Side-chain swaps in a minibinder against bacterial MsrA

The binder covers a patch of helices and loops on MsrA, the bacterial peptide methionine sulfoxide reductase, where tryptophan, tyrosine and phenylalanine rings lie among charged side chains. The binder is a 65-residue helical miniprotein that meets this surface mostly through its second helix.

Target sequence: MEQAIIAAGCFWCTEAIFKRLIGVEQVEVGFTGGTVPHPTYKEVCTGQTGHAEAIRITYDPKVCSYLDILEVFWQAHDPTTLNRQGDDVGTQYRSAIFYLNESQHQAALLSREQVAKLWEAPIVTEIVPAWEFYPAQEDYLINYYENNTDRGYCIFTIAPKINKIHDLFIQKIKPIYQALEHENRTQETL

Starting binder: QSRRRKRLKIMLKILMERLKKIMKEAAELLKNKGDDGSDDRLEALKREIRQDMKEVRIIKKAAKQ

Nothing here is measured: every structure and every effect on binding comes from a prediction. Each variant is built on the working design, the best one so far, and compared with it. All swaps are in the binder.

Variant 1. Swapping glutamate 48 to aspartate is predicted to impair binding. Glu48, on the second helix, rests against target Trp12, hydrogen-bonds to Tyr140 and Tyr144, and forms a salt bridge with Arg151. The variant cannot be placed reliably on the target. Aspartate keeps the charge but is a methylene shorter, so reach probably matters.

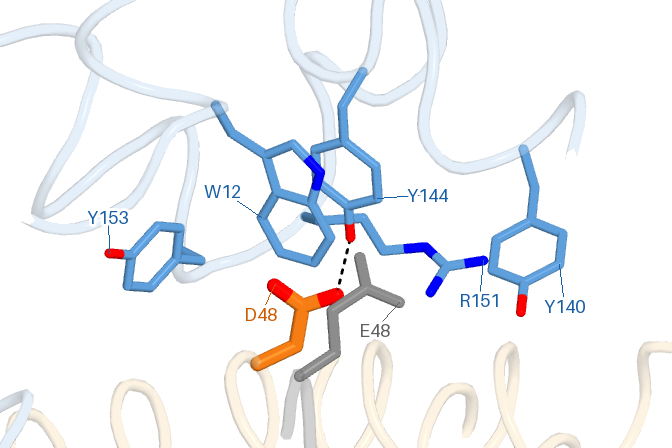
Glutamate 48 to aspartate among target Trp12, Tyr140, Tyr144 and Arg151, with the old side chain gray, the new one orange and target residues blue. The close-ups each come from a single predicted structure, whose polar contacts are dashed; the description keeps to bonds found in a majority of the models.

Variant 2. The glutamate 43 to methionine swap severely compromises predicted affinity. Glu43, also on the second helix, lies against target Tyr41, Lys42 and Cys45, and with methionine the binding mode becomes uncertain. An acid may suit the nearby lysine, although no salt bridge is modelled between them.

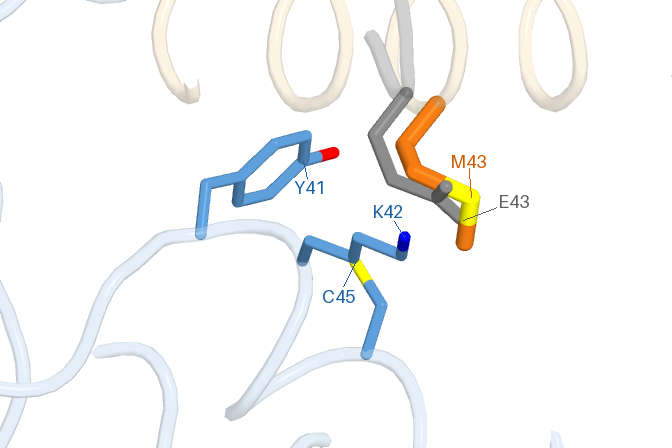
Glutamate 43 to methionine beside target Tyr41, Lys42 and Cys45.

Variant 3. With glutamate 43 to aspartate and glutamate 48 to valine, computed binding comes out far weaker than for the working design. No dependable complex emerges. Valine cannot make the polar bonds of Glu48, and aspartate shortens the side chain facing target Lys42, but their effects cannot be separated.

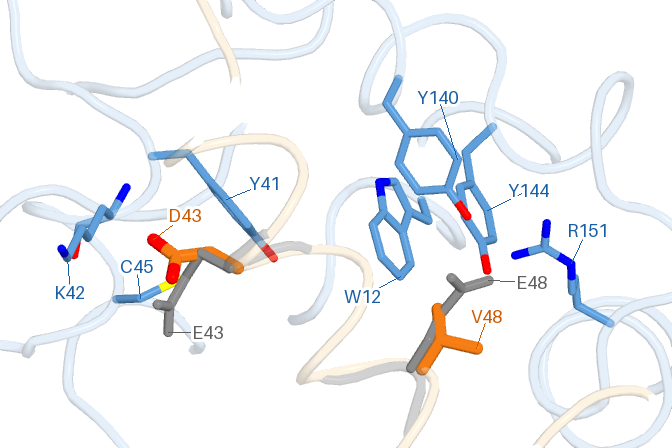
Glutamate 43 to aspartate and glutamate 48 to valine, overlaid on the earlier pose near target Tyr41, Lys42, Tyr144 and Arg151.

Variant 4. On swapping arginine 41 to tyrosine, predicted binding goes down sharply. From the second helix, Arg41 pairs with target Glu138 and leans on Tyr140. The variant's placement is unresolved. A rigid, neutral ring is plausibly a poor substitute for a flexible cation beside that glutamate.

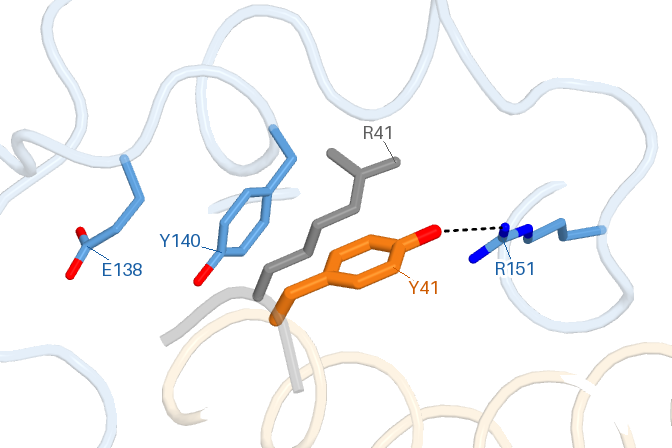
Arginine 41 to tyrosine near target Glu138, Tyr140 and Arg151.

Variant 5. Per the model, binding after arginine 41 to histidine, glutamate 43 to arginine and glutamate 55 to methionine moves steeply downward. There is no trustworthy pose to inspect. The swaps largely remove the charge facing target Glu138, put a cation near Lys42 and alter the residue touching Phe156, and any of these could contribute.

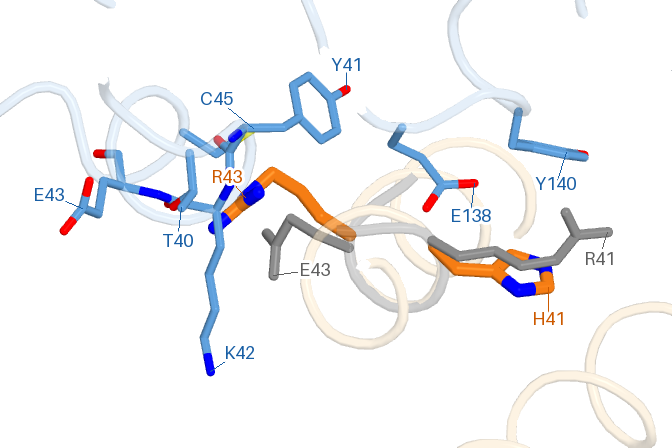
Arginine 41 to histidine and glutamate 43 to arginine, overlaid on the earlier pose near target Tyr41, Lys42, Glu138 and Tyr140.

Variant 6. In the glutamate 43 to valine variant, predicted recognition of the target is poorer. Again the binder finds no well-defined position. Valine, like methionine, is nonpolar, which suggests that hydrophobic contact alone cannot replace glutamate beside target Tyr41 and Lys42.

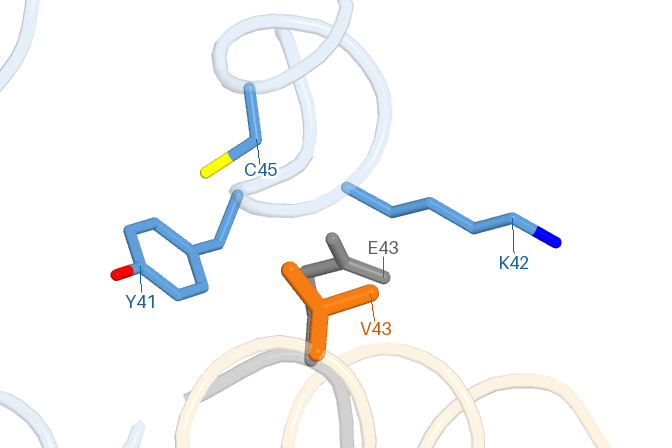
Glutamate 43 to valine beside target Tyr41, Lys42 and Cys45.

Variant 7. Introduced together, arginine 18 to glutamine, arginine 47 to glutamate and lysine 54 to arginine are predicted to impair binding greatly. In the working design, Arg18 on the first helix bonds to the backbone of target Asp150, and Lys54 on the second pairs with Asp87. Arg47 pairs with target Asp88, touches Cys10 and hydrogen-bonds to Tyr93 and Tyr153. The variant gives no reliable arrangement. Repulsion between Glu47 and Asp88 is a reasonable suspect, but that swap is not isolated.

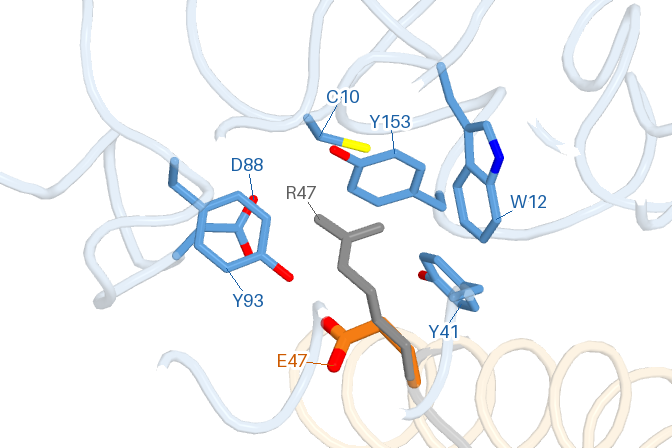
Arginine 47 to glutamate, overlaid on the earlier pose near target Cys10, Asp88, Tyr93 and Tyr153.

Variant 8. The arginine 7 to lysine swap leaves predicted affinity about unchanged. Early in the first helix, Arg7 touches the target's terminal Leu190, whereas lysine hydrogen-bonds to the backbone of Thr189. A close approach of like charges, binder Lys33 and target Lys42, also disappears. This looks like an even trade at the periphery, and the swap is not kept.

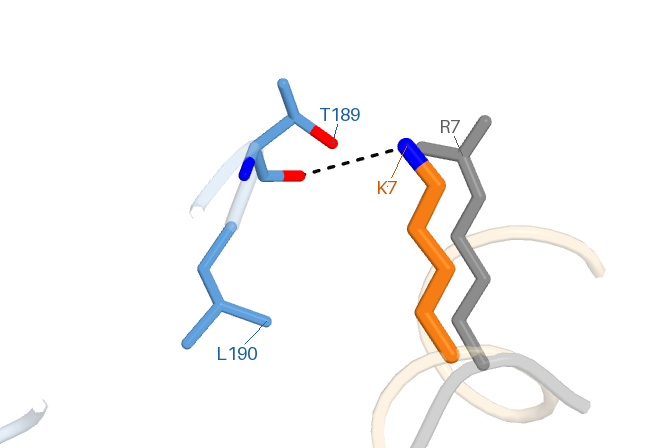
Arginine 7 to lysine beside target Thr189 and Leu190.

Variant 9. With isoleucine 22 to arginine, modelled binding comes out much weaker. Ile22, on the first helix, lies against target Arg151, and after the swap the complex is poorly defined. Setting one positive charge against another is the likely problem.

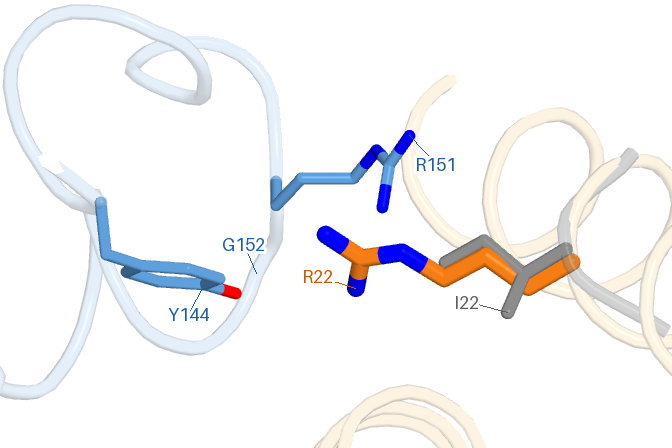
Arginine in place of isoleucine 22, overlaid on the earlier pose near target Tyr144, Arg151 and Gly152.

Variant 10. On swapping arginine 18 to asparagine, predicted binding goes up. Asparagine keeps the hydrogen bond to the backbone of target Asp150 without arginine's broader contact, so a short neutral amide seems sufficient. Binder Lys33 no longer sits close to target Lys42, but that brought no gain in variant 8, and the contacts do not fully explain the result. This becomes the working design.

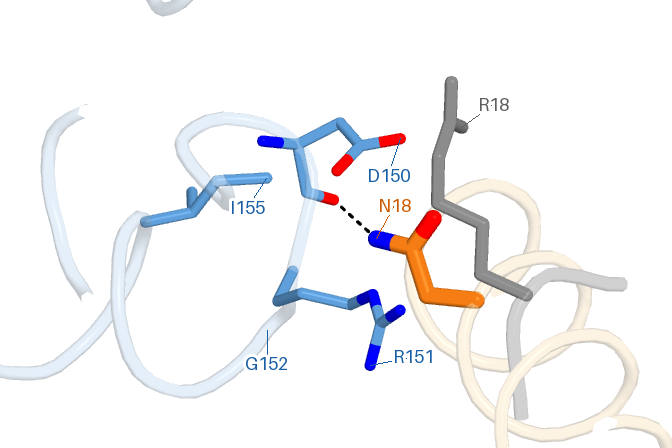
Arginine 18 to asparagine near target Asp150, Arg151, Gly152 and Ile155.

Variant 11. Per the model, binding after alanine 44 to glutamate moves far downward. Ala44, on the second helix, tucks against target Trp12 and Tyr140. The variant has no settled pose, probably because a carboxylate is costly to bury among these rings.

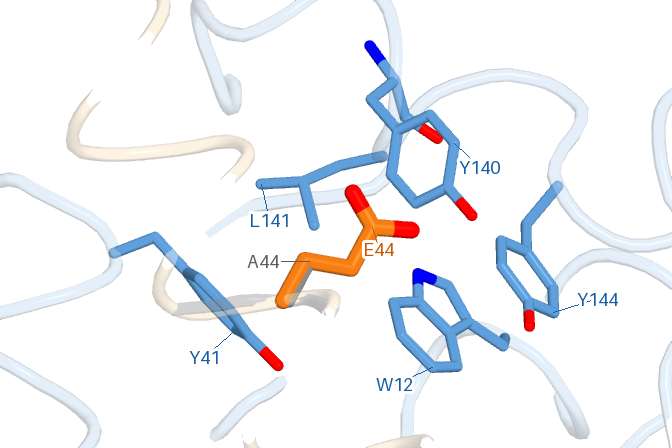
Alanine 44 to glutamate, overlaid on the earlier pose among target Trp12, Tyr41, Tyr140 and Tyr144.

Variant 12. In the alanine 44 to tyrosine variant, predicted recognition is much poorer. Tyrosine keeps target Trp12 and Tyr140 and also reaches Tyr41 and Tyr144, while new salt bridges join binder Asp39 to target Lys42 and binder Asp52 to target Arg151. However, the binder's Asp40, Leu45 and Arg47 lose touch with target Glu138, Tyr140 and Cys10, respectively. The large ring may shift the helix, so added contacts need not mean a better fit.

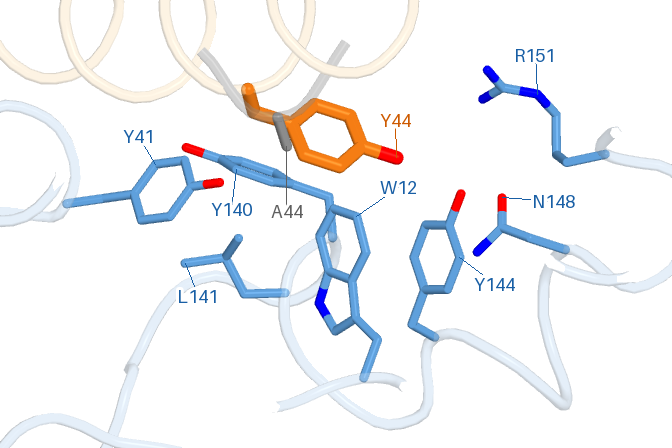
Alanine 44 to tyrosine among target Trp12, Tyr41, Tyr140 and Tyr144.

Variant 13. Swapping aspartate 52 to phenylalanine is predicted to impair binding. Asp52, on the second helix, hydrogen-bonds to the backbone of target Tyr153, whereas phenylalanine finds no lasting partner. Binder Ile14 gains target Phe156, but binder Ile22 leaves Arg151 and binder Asp40 leaves Thr40 and Glu138. The lost bond and this rearrangement may both contribute.

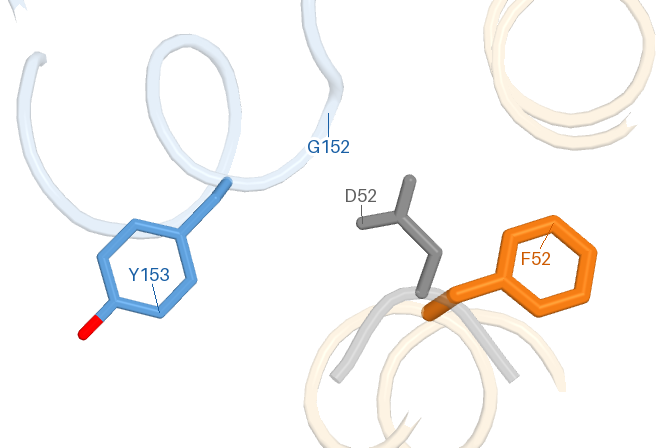
Aspartate 52 to phenylalanine beside target Gly152 and Tyr153.

Variant 14. The arginine 41 to lysine swap boosts predicted affinity. In the working design Arg41 simply rests against target Glu138 and Tyr140, and lysine does the same, so the contacts do not explain the gain. Unlike tyrosine, lysine preserves a flexible, positive side chain here. The swap is carried forward.

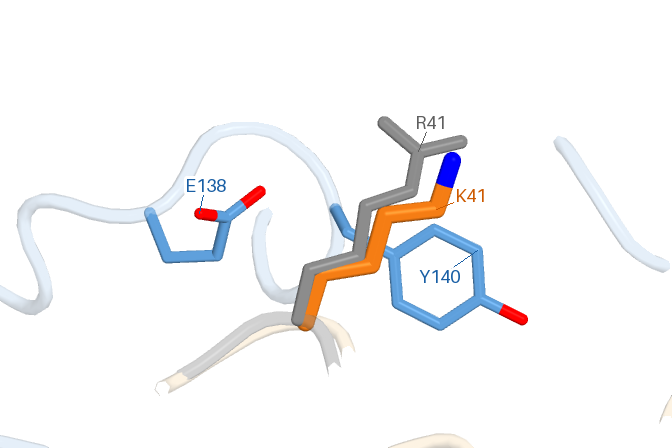
Arginine 41 to lysine beside target Glu138 and Tyr140.

Variant 15. With isoleucine 58 to lysine and alanine 62 to lysine, computed binding comes out stronger. Neither original residue, late in the second helix, engages the target consistently. Lys58 now forms a salt bridge with target Asp87, and binder Lys54 gains a hydrogen bond to that residue's backbone, while Lys62 stays free. The new charge pair is a plausible cause, though the swaps are not tested apart. Both are kept.

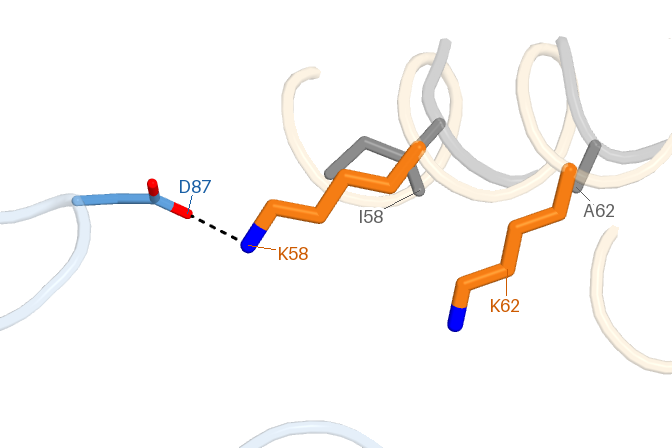
Isoleucine 58 to lysine and alanine 62 to lysine, shown with target Asp87.

Variant 16. On swapping glutamate 48 to asparagine, predicted binding goes down sharply. Asparagine retains the hydrogen bond to target Tyr144 but loses Trp12, Tyr140 and the Arg151 salt bridge. Binder Arg47 also loses its hydrogen bond to target Tyr153. Together with the aspartate result, this suggests that the position needs both length and negative charge.

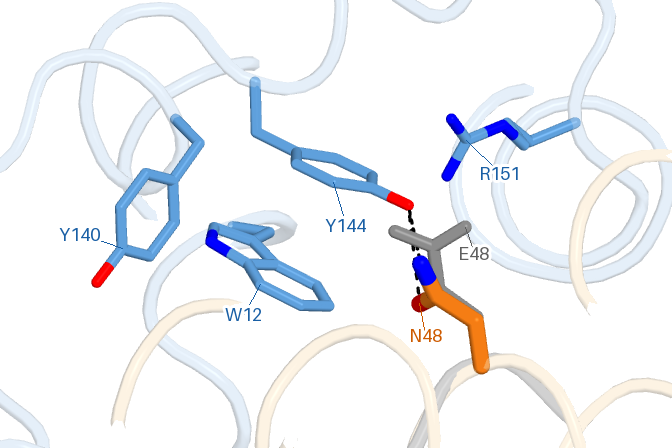
Glutamate 48 to asparagine among target Trp12, Tyr140, Tyr144 and Arg151.

Variant 17. Per the model, binding after alanine 44 to valine, arginine 47 to phenylalanine and glutamine 51 to phenylalanine moves upward. Val44 adds target Tyr41 to Trp12 and Tyr140. Phe47 gives up arginine's salt bridge and hydrogen bonds and lies against target Trp12, Asp88 and Tyr153. Phe51 drops glutamine's hydrogen bond to target Asp88 and spreads across Gly152, Tyr153, Phe156 and Thr157. Elsewhere, binder Lys21 pairs with target Asp150. Burying nonpolar surface seems to outweigh the lost polar bonds, though no single swap can take the credit. All three are kept.

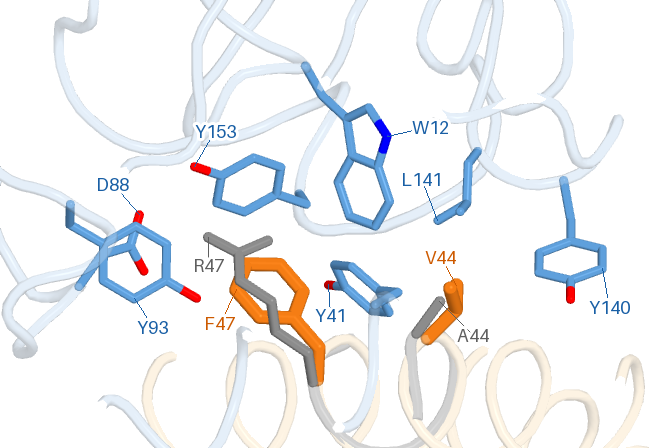
Alanine 44 to valine and arginine 47 to phenylalanine among target Trp12, Tyr41, Asp88, Tyr140 and Tyr153.

The best design overall is variant 17, which carries Asn18, Lys41, Val44, Phe47, Phe51, Lys58 and Lys62. It is predicted to bind far better than the starting binder, with a confidently modelled interface.

Final binder: QSRRRKRLKIMLKILMENLKKIMKEAAELLKNKGDDGSDDKLEVLKFEIRFDMKEVRKIKKKAKQ

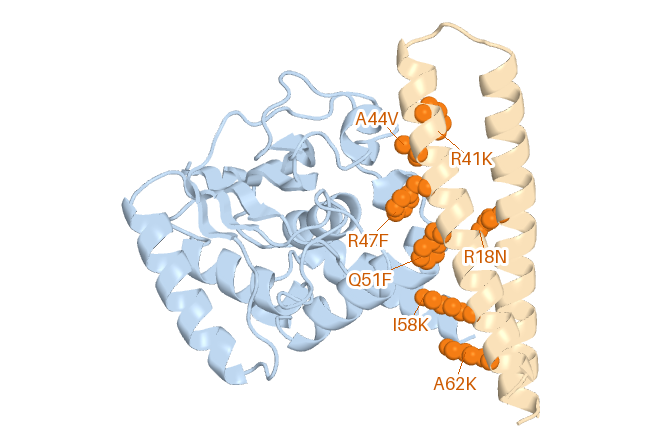
The whole final complex, with the target pale blue, the binder pale orange and side chains that differ from the start as orange spheres.

The predictions favor a second helix with a nonpolar center and matched charges around it. A small nonpolar residue at binder position 44 fits among target Trp12, Tyr41 and Tyr140. Phenylalanines at 47 and 51, favored as a set with Val44, cover target Trp12, Tyr153 and Phe156. Glutamate is preferred at 48, reaching target Tyr144 and Arg151, and at 43, beside target Tyr41 and Lys42, whose backbones bond to binder Asp40. Lysines suit position 41, by target Tyr140, and positions 54 and 58, by target Asp87. On the first helix, the predictions favor asparagine at 18 for the backbone of target Asp150 and isoleucine at 22 against target Arg151.

They disfavor a shorter or neutral side chain at 48, nonpolar replacements at 43, an acid or a large ring at 44, tyrosine at 41, phenylalanine at 52, and a positive charge at 22 facing the target's arginine.